# Fitting an antibody to a bacterial SpoVG family protein

How can one binding surface satisfy opposite charges, polar amides and exposed aromatic rings at once? This site on a bacterial SpoVG family protein spreads all of them across strands, loops and a helix. The binder is an antibody Fv.

Target: MNIEITSFTPYQKNTTLQGFLAVRLTEPGLEIRDIALHQKDGNRWLQLPAKPYKKASGGKGWSYILNFYEKERFQQFQSVTLEALDAFQRKDKGNKNDTKVQPNLF

Starting design: VH: QVQLQQSGAELVRAGSSVKMSCKASGYTFTKYSMNWVKQRPGQGLEWIGYIYPGSGSTSYNEKFKGKTTLTVDRSSSTAYMQLRSLTSEDAAVYFCAREAKSKTKYNIIYFDSWGQGTTLTVSS VL: DIQMTQTTSSLSASLGDRVTISCRASQDIQWNLNWYQQKPDGTVKLLIYYTDDLHSGVPSRFSGSGSGTDYSLTISNLEHEDIATYFCQQTLPEPWTFGGGTKLEIK

Modelled complex:
Amino acid sequence: MNIEITSFTPYQKNTTLQGFLAVRLTEPGLEIRDIALHQKDGNRWLQLPAKPYKKASGGKGWSYILNFYEKERFQQFQSVTLEALDAFQRKDKGNKNDTKVQPNLF
Amino acid sequence: QVQLQQSGAELVRAGSSVKMSCKASGYTFTKYSMNWVKQRPGQGLEWIGYIYPGSGSTSYNEKFKGKTTLTVDRSSSTAYMQLRSLTSEDAAVYFCAREAKSKTKYNIIYFDSWGQGTTLTVSS
Amino acid sequence: DIQMTQTTSSLSASLGDRVTISCRASQDIQWNLNWYQQKPDGTVKLLIYYTDDLHSGVPSRFSGSGSGTDYSLTISNLEHEDIATYFCQQTLPEPWTFGGGTKLEIK
Repeated sequence: MNIEITSFTPYQKNTTLQGFLAVRLTEPGLEIRDIALHQKDGNRWLQLPAKPYKKASGGKGWSYILNFYEKERFQQFQSVTLEALDAFQRKDKGNKNDTKVQPNLF
Repeated sequence: QVQLQQSGAELVRAGSSVKMSCKASGYTFTKYSMNWVKQRPGQGLEWIGYIYPGSGSTSYNEKFKGKTTLTVDRSSSTAYMQLRSLTSEDAAVYFCAREAKSKTKYNIIYFDSWGQGTTLTVSS
Repeated sequence: DIQMTQTTSSLSASLGDRVTISCRASQDIQWNLNWYQQKPDGTVKLLIYYTDDLHSGVPSRFSGSGSGTDYSLTISNLEHEDIATYFCQQTLPEPWTFGGGTKLEIK
């Protein structure tokens, strides 16, 4: 599974939510936006894009717009995406050389 | 060998407080979150919250926030749970449980070692 | 909060049987589902985590399956030591919640 990070938008409100990322799955030519990155005590996980709905009981729930239907593919997606995110963030920190690297804008 | 040894049974008056302990051995105490779980007689299990001994960071089930305080003593590898303003609803068996450390890039949460439980009885 | 439902509260089976215990979540929990065994003496052990990953030292006659909101624990070739109550647990959003338990008796 080949994944490219196209953006990471930070979000900070004293929650597990660290921000939102966008990825490209290069084989199908698909871009997924608004993937939530969560972190607690050094442990991370991803939430696929979801829409809110009101339950009949009056509470809020979430309906995932995108899902993997096989556990192993979701595990691979998370592992590959988080590894790619680490590399993406290292490039941002190293982007202070004498020539500016033009960011990927989409 | 991971072991979680909980303190003995408690009989405590309603309205007072109790503090129970969970002594960990066989692993690096500061690197694993300690969770607490309540079981009333004939009832299921309720997650109370956790404490991460490395930082002291806590998270509580909202149902228990006003009732419980989770602390640790790193030097003795011991986690504590204090219950205040005891009522008959607090009479239960309380477990400590170690949260496993994920080996993947993403977090998977499960409790891979459990204490034997501490029985709390509340008298009027 | 996610409600976890084990509709069968008590189950009776014979030695050597195969049984399946069901667990349903009120929302998609994306395989974040664990199974625990509580023996009659009250001790609790992890059996399966993340839907179908077998914990170290657990016999291979235990298996898990499921996705989305519907999950199950299967015990094949029942042994006397399998007399216990089995709990599912979701760990996707806090508060982490447990099913009500399924008590297994062997006749």

All structures and binding effects here are computed from a model's assessment of the interface, and none is measured. Numbering is sequential along each chain, with no antibody scheme applied. Binder residues are marked heavy or light, and all others belong to the target.

Initially, heavy CDR-H2 meets target Lys40 and Asp41, while CDR-H3 reaches the Asn43–Trp45 strand and the helix around Gln75. Light CDR-L1 lies along Trp62 to Phe74, and CDR-L2 faces Lys71. Each variant is built from and compared with the reference, the best design so far.

## Heavy Tyr52Phe and light Asp52Ser

What follows from removing a CDR-H2 hydroxyl and a CDR-L2 charge?

Prediction: The modelled interface is essentially unchanged, and the starting design remains the reference. Heavy Phe52 rests against target Asp41 as the tyrosine did. Light Ser52 replaces a salt bridge to Lys71 with a hydrogen bond and removes a negative charge near Glu72, changes that may offset each other.

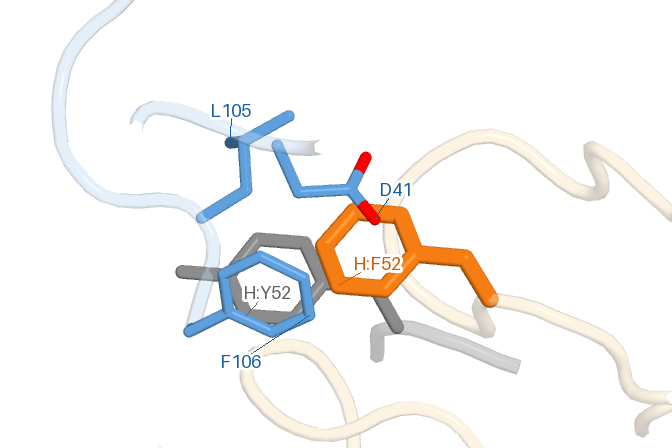
Heavy Tyr52Phe near target Asp41, Leu105 and Phe106, with the old side chain gray, the new one orange and target residues blue. Only one of the repeated predictions is pictured each time, with dashes for its possible hydrogen bonds; the discussion ignores those that don't recur across predictions.

## Heavy Tyr106Phe

Does this CDR-H3 ring need its hydroxyl?

Prediction: The calculation has no real preference, so the reference stands. Phenylalanine gives up the hydrogen bond to target Gln75 and the contact with Ser79 but still lies against Gln75 and Gln78. The hydroxyl appears dispensable in this design.

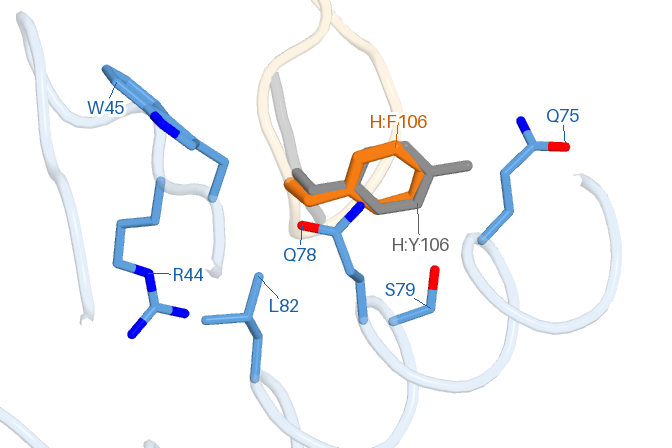
Heavy Tyr106Phe with target Gln75, Gln78 and Ser79.

## Heavy Tyr50Leu and light Tyr50Trp/Leu92Val

How does resizing side chains in CDR-H2, CDR-L2 and CDR-L3 play out?

Prediction: The modelled interface deteriorates sharply, and the variant is dropped. In the reference, heavy Tyr50 contacts target Lys40, light Tyr50 meets Lys71 and Gln75, and light Leu92 grazes Tyr64. The variant cannot be placed reliably, leaving no new contacts to interpret and no single substitution to blame.

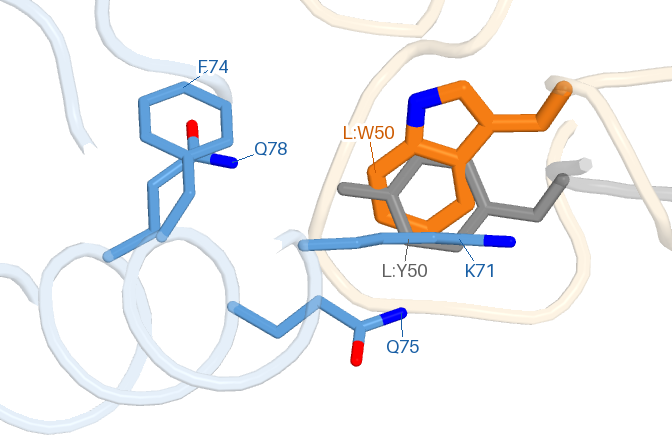
Light Tyr50Trp with target Lys71, Phe74, Gln75 and Gln78.

## Heavy Tyr52Asn/Lys101Arg/Tyr110Trp

What happens with an amide in CDR-H2 and larger side chains in CDR-H3?

Prediction: The modelled interface improves, and this variant becomes the reference. Heavy Asn52 only brushes target Asp41, where the tyrosine made fuller contact, but heavy Tyr50 gains a hydrogen bond to that aspartate. Heavy Arg101 just reaches Asp41 and Asn43, whereas the lysine had no consistent partner. Heavy position 110 makes no lasting contact either way. A more polar setting may suit Asp41, though no substitution can be credited alone.

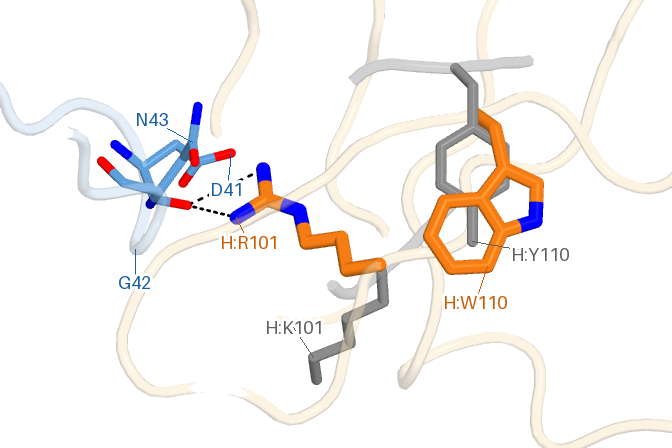
Heavy Lys101Arg/Tyr110Trp with target Asp41, Gly42 and Asn43.

## Light Asp52Gln

Can a longer, neutral amide stand in for this CDR-L2 acid?

Prediction: The calculation disfavors it, and aspartate stays. The salt bridge to target Lys71 becomes a simple contact, and light Trp31 loses touch with Phe68. Unlike the earlier serine, glutamine makes no hydrogen bond to the lysine, which may explain the difference.

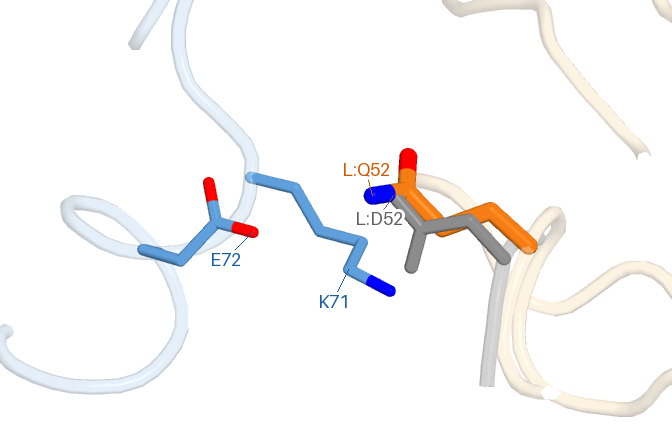
Light Asp52Gln with target Lys71 and Glu72.

## Light Tyr50Arg/Glu94Pro

What comes of adding a positive charge to CDR-L2 and a proline to CDR-L3?

Prediction: The modelled interface deteriorates, so neither is kept. Light Arg50 retains the backbone hydrogen bond to target Lys71 but loses the ring's packing and brings like charges together. Light Pro94 touches Thr16 in place of the glutamate's salt bridge to Lys40. The binder shifts, exchanging hydrogen bonds around Lys40 and Asp41 and losing the one from light Asp28 to Asn67. Either charge change could contribute.

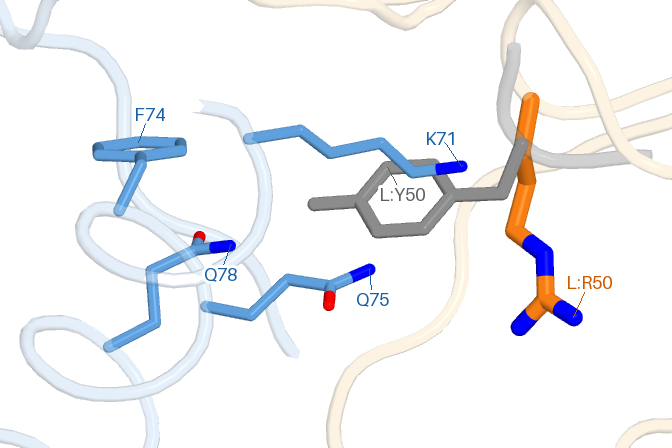
Light Tyr50Arg with target Lys71, Phe74, Gln75 and Gln78.

## Light Asp52Leu

How does a hydrophobic side chain of similar shape fare here?

Prediction: It is strongly disfavored by the calculation, and the reference holds. Aspartate pairs with target Lys71, while the leucine variant yields no trustworthy arrangement of the complex. Leucine can neither balance the lysine's charge nor accept its hydrogen bonds, a plausible cause.

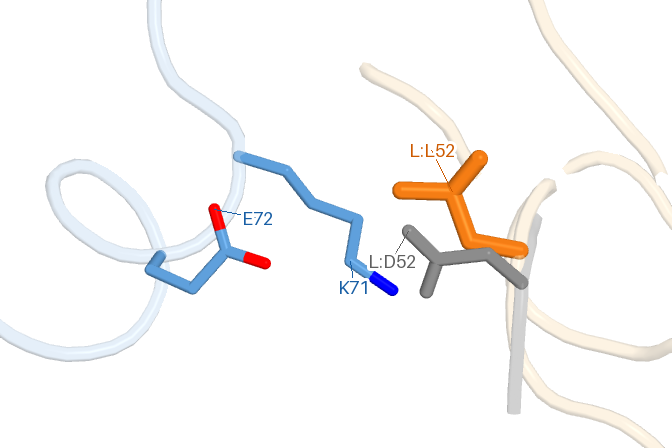
Light Asp52Leu with target Lys71 and Glu72.

## Heavy Ile108Val

Does trimming one carbon from CDR-H3 matter?

Prediction: The calculation favors valine, which enters the reference. Both side chains merely skim target Gln75. The new feature is that heavy Lys105 approaches Lys71, a like charge, so the contacts do not explain the gain.

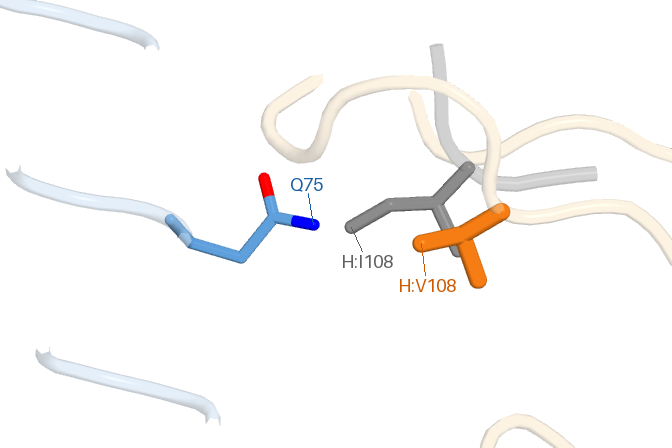
Heavy Ile108Val with target Gln75.

## Light Tyr50Phe

What does the hydroxyl on this CDR-L2 ring contribute?

Prediction: Without it the modelled interface deteriorates, so tyrosine is retained. Phenylalanine preserves the backbone hydrogen bond to target Lys71 and the packing against Lys71 and Gln75, but loses the hydrogen bond the tyrosine now makes to Gln75. That bond probably matters, and a new contact between heavy Arg101 and Asn43 does not compensate.

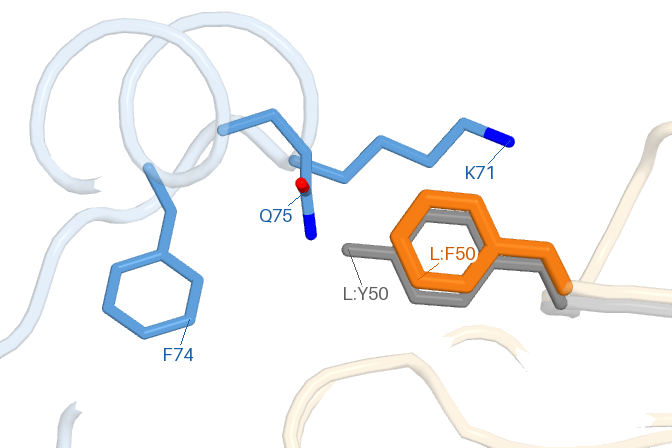
Light Tyr50Phe with target Lys71, Phe74 and Gln75.

## Heavy Tyr106Lys/Asn107Ser

Can lysine and serine take over these neighboring CDR-H3 positions?

Prediction: The pair is disfavored by the calculation and set aside. Heavy Lys106 keeps the backbone hydrogen bond to target Gln75 and contact with Gln78 and Leu82, but lets go of Arg44 and Ser79. Heavy Ser107 still touches Trp45 but lacks the asparagine's hydrogen bonding to Asn43. Either loss could be responsible.

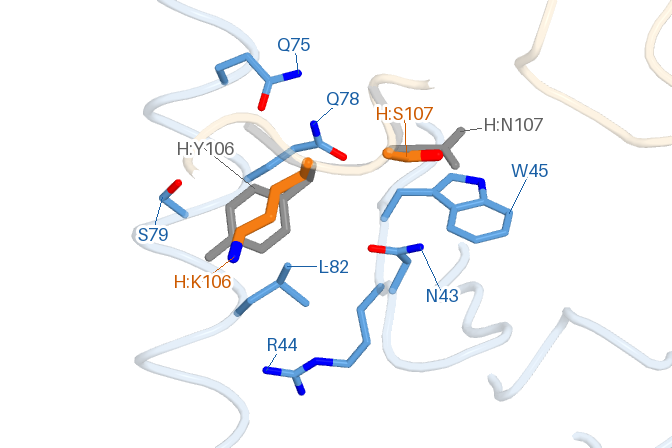
Heavy Tyr106Lys/Asn107Ser with target Asn43, Arg44, Trp45, Gln75, Gln78, Ser79 and Leu82.

## Light Asp28Thr

How does a small, branched alcohol do in this CDR-L1 position?

Prediction: The modelled interface deteriorates greatly, and aspartate remains. Threonine stays against target Tyr64 but loses the hydrogen bond to Asn67. Farther away, heavy Lys105 leaves Gln75, and heavy Tyr106 changes how it bonds to that residue. Losing hold of Asn67 may unsettle the wider fit.

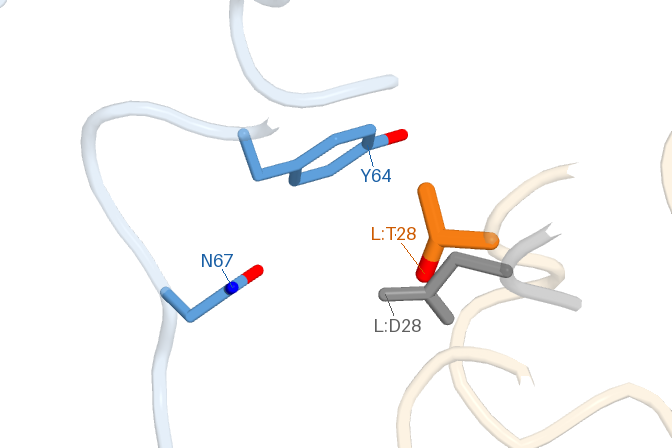
Light Asp28Thr with target Tyr64 and Asn67.

## Light Asp28Tyr

And how does an aromatic ring do in the same place?

Prediction: The calculation rates it about level, leaving the reference as it is. Tyrosine also lacks the hydrogen bond to target Asn67, yet lies against both Asn67 and Tyr64, while light Gln30 loses its packing with Tyr64. Taken with threonine, this suggests that contact with Asn67 matters and that packing can replace the bond.

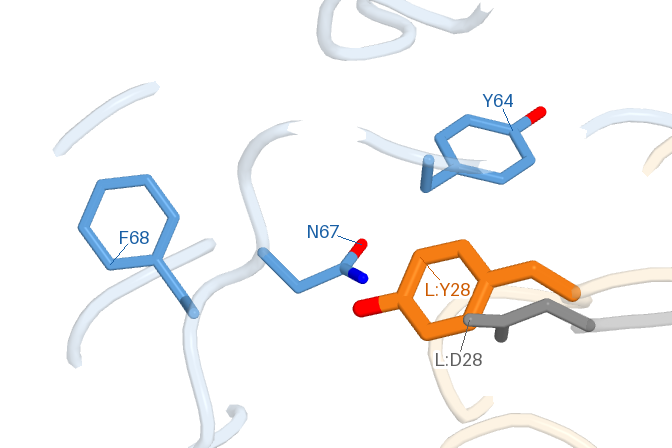
Light Asp28Tyr with target Tyr64, Asn67 and Phe68.

## Light Asp28Tyr/Gln30Tyr/Asp52Trp

What is the effect of aromatics across CDR-L1 and CDR-L2?

Prediction: The calculation disfavors the combination, which is not carried forward. Light Tyr28 contacts target Tyr64 and Asn67 and gains a backbone hydrogen bond to Tyr64. Light Tyr30 keeps Phe74 but trades Tyr64 for Gln47 and Leu48, hydrogen bonding to the leucine's backbone. Light Trp52 touches Lys71 without the salt bridge. Earlier variants make the tryptophan a suspect, although light Tyr30 is untested alone.

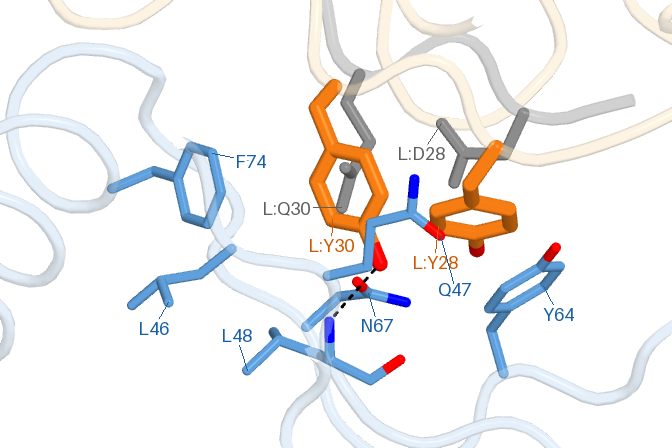
Light Gln30Tyr/Asp28Tyr with target Gln47, Leu48, Tyr64, Asn67 and Phe74.

## Heavy Arg101Thr/Asn107Phe

What if CDR-H3 exchanges a charge for threonine and an amide for a ring?

Prediction: The modelled interface deteriorates markedly, and both are discarded. Heavy Thr101 loses the arginine's faint contact with target Lys40 and Asp41, only brushing Asn43. Heavy Phe107 spreads over Lys40, Asn43, Arg44 and Trp45, with a main-chain hydrogen bond to Arg44 replacing the bonding to Asn43. Heavy Glu99 gains a salt bridge to Lys40, but heavy Ser59 loses its bond there, and heavy Lys105 moves near positively charged Arg44. Broader packing may be a poor substitute for matched polar groups.

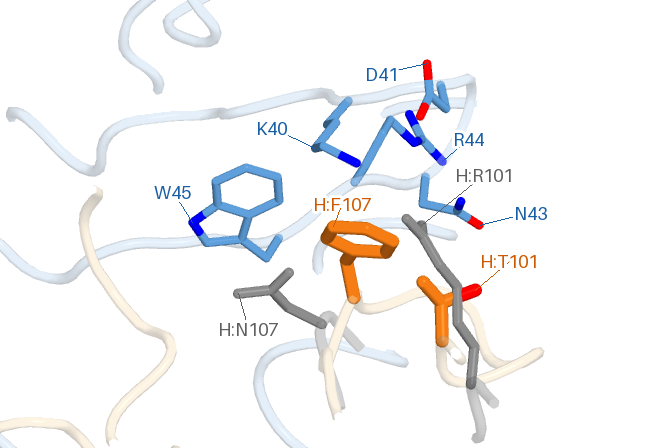
Heavy Asn107Phe/Arg101Thr with target Lys40, Asp41, Asn43, Arg44 and Trp45.

## Heavy Ser57Leu/Ser102His

What happens when serines in CDR-H2 and CDR-H3 are enlarged?

Prediction: The modelled interface improves, and both join the reference. Neither serine has a stable target contact, nor does heavy His102, but heavy Leu57 reaches target Asp41. Heavy Asn52 now rests against that aspartate too, and heavy Arg101 forms a salt bridge with it. Enclosing Asp41 while balancing its charge may explain the gain, though the substitutions are not tested separately.

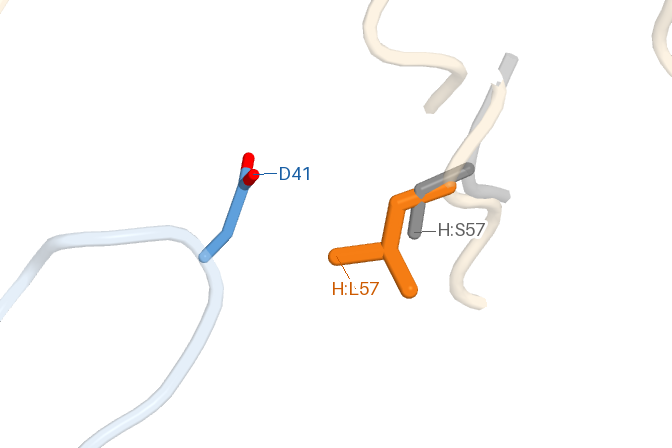
Heavy Ser57Leu with target Asp41.

## Light Asp53Glu

Does the length of this CDR-L2 acid matter?

Prediction: The modelled interface holds about steady, and the reference keeps aspartate. Glutamate preserves the salt bridge to target Lys71 while coming close to negatively charged Glu72. The extra reach seems to offer no net benefit.

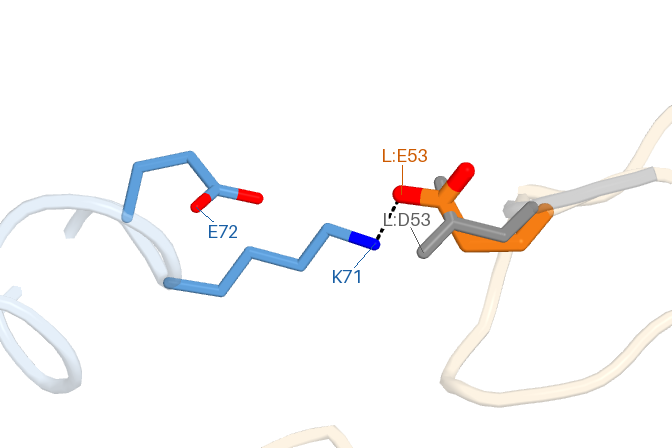
Light Asp53Glu with target Lys71 and Glu72.

## Light Tyr50Arg/Asp52Leu

How do arginine and leucine behave together in CDR-L2?

Prediction: The calculation strongly disfavors them, and the reference is unchanged. Light Tyr50 engages target Lys71 and Gln75, and light Asp52 pairs with Lys71, but the variant has no dependable binding geometry. Leucine alone gives a similar result, so the arginine's share is unknown.

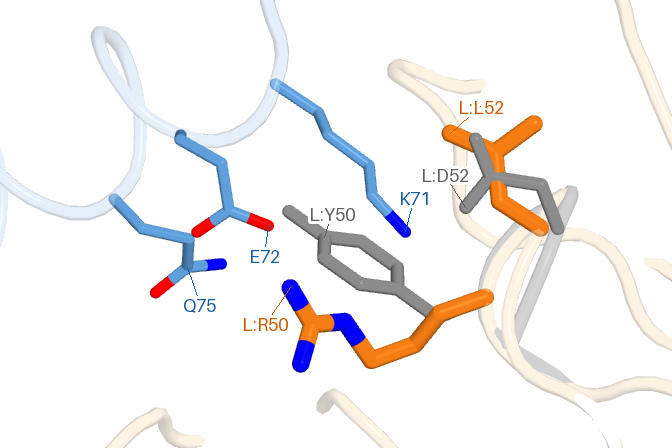
Light Tyr50Arg/Asp52Leu overlaid on the reference pose, with target Lys71, Glu72 and Gln75.

## The overall best design

The best design carries heavy Tyr52Asn/Ser57Leu/Lys101Arg/Ser102His/Ile108Val/Tyr110Trp and the original light chain. The calculation strongly favors it over the start and models its interface with confidence.

Final design: VH: QVQLQQSGAELVRAGSSVKMSCKASGYTFTKYSMNWVKQRPGQGLEWIGYINPGSGLTSYNEKFKGKTTLTVDRSSSTAYMQLRSLTSEDAAVYFCAREARHKTKYNVIWFDSWGQGTTLTVSS VL: DIQMTQTTSSLSASLGDRVTISCRASQDIQWNLNWYQQKPDGTVKLLIYYTDDLHSGVPSRFSGSGSGTDYSLTISNLEHEDIATYFCQQTLPEPWTFGGGTKLEIK

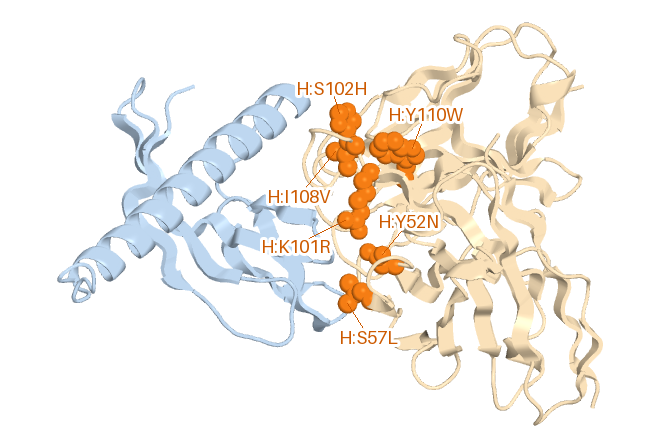
The whole final complex, with the target pale blue, the binder pale orange and side chains that differ from the start as orange spheres.

## What this target wants from a binder

At target Lys71, the predictions favor short polar partners. Light Asp52 and Asp53 supply salt bridges, with serine apparently tolerated at light 52 and glutamate at light 53. Light position 50 does best as tyrosine, whose hydroxyl reaches Gln75.

Around Asp41, the favored design combines the charge of heavy Arg101, the amide of heavy Asn52 and packing from heavy Tyr50 and Leu57. Neighboring Lys40 is met by light Glu94 and heavy Ser59. Heavy Asn107 offers hydrogen bonding to Asn43, and heavy Tyr106 lays a ring along the helix, as phenylalanine can in the starting design. Heavy Lys105 ends up paired with Glu72, and the smaller valine is preferred at heavy 108 for reasons that remain unclear.

Light position 28 appears to need contact with Asn67, through aspartate or tyrosine. Light Trp31 covers Phe68 to Lys71 and Phe74, though it is never varied.

The predictions argue against leucine or glutamine at light 52, phenylalanine at light 50 and threonine at light 28. With less certainty, since the evidence comes from combined substitutions, they also discourage tryptophan at light 50 or 52, a positive charge at light 50, and replacing the amide of heavy Asn107.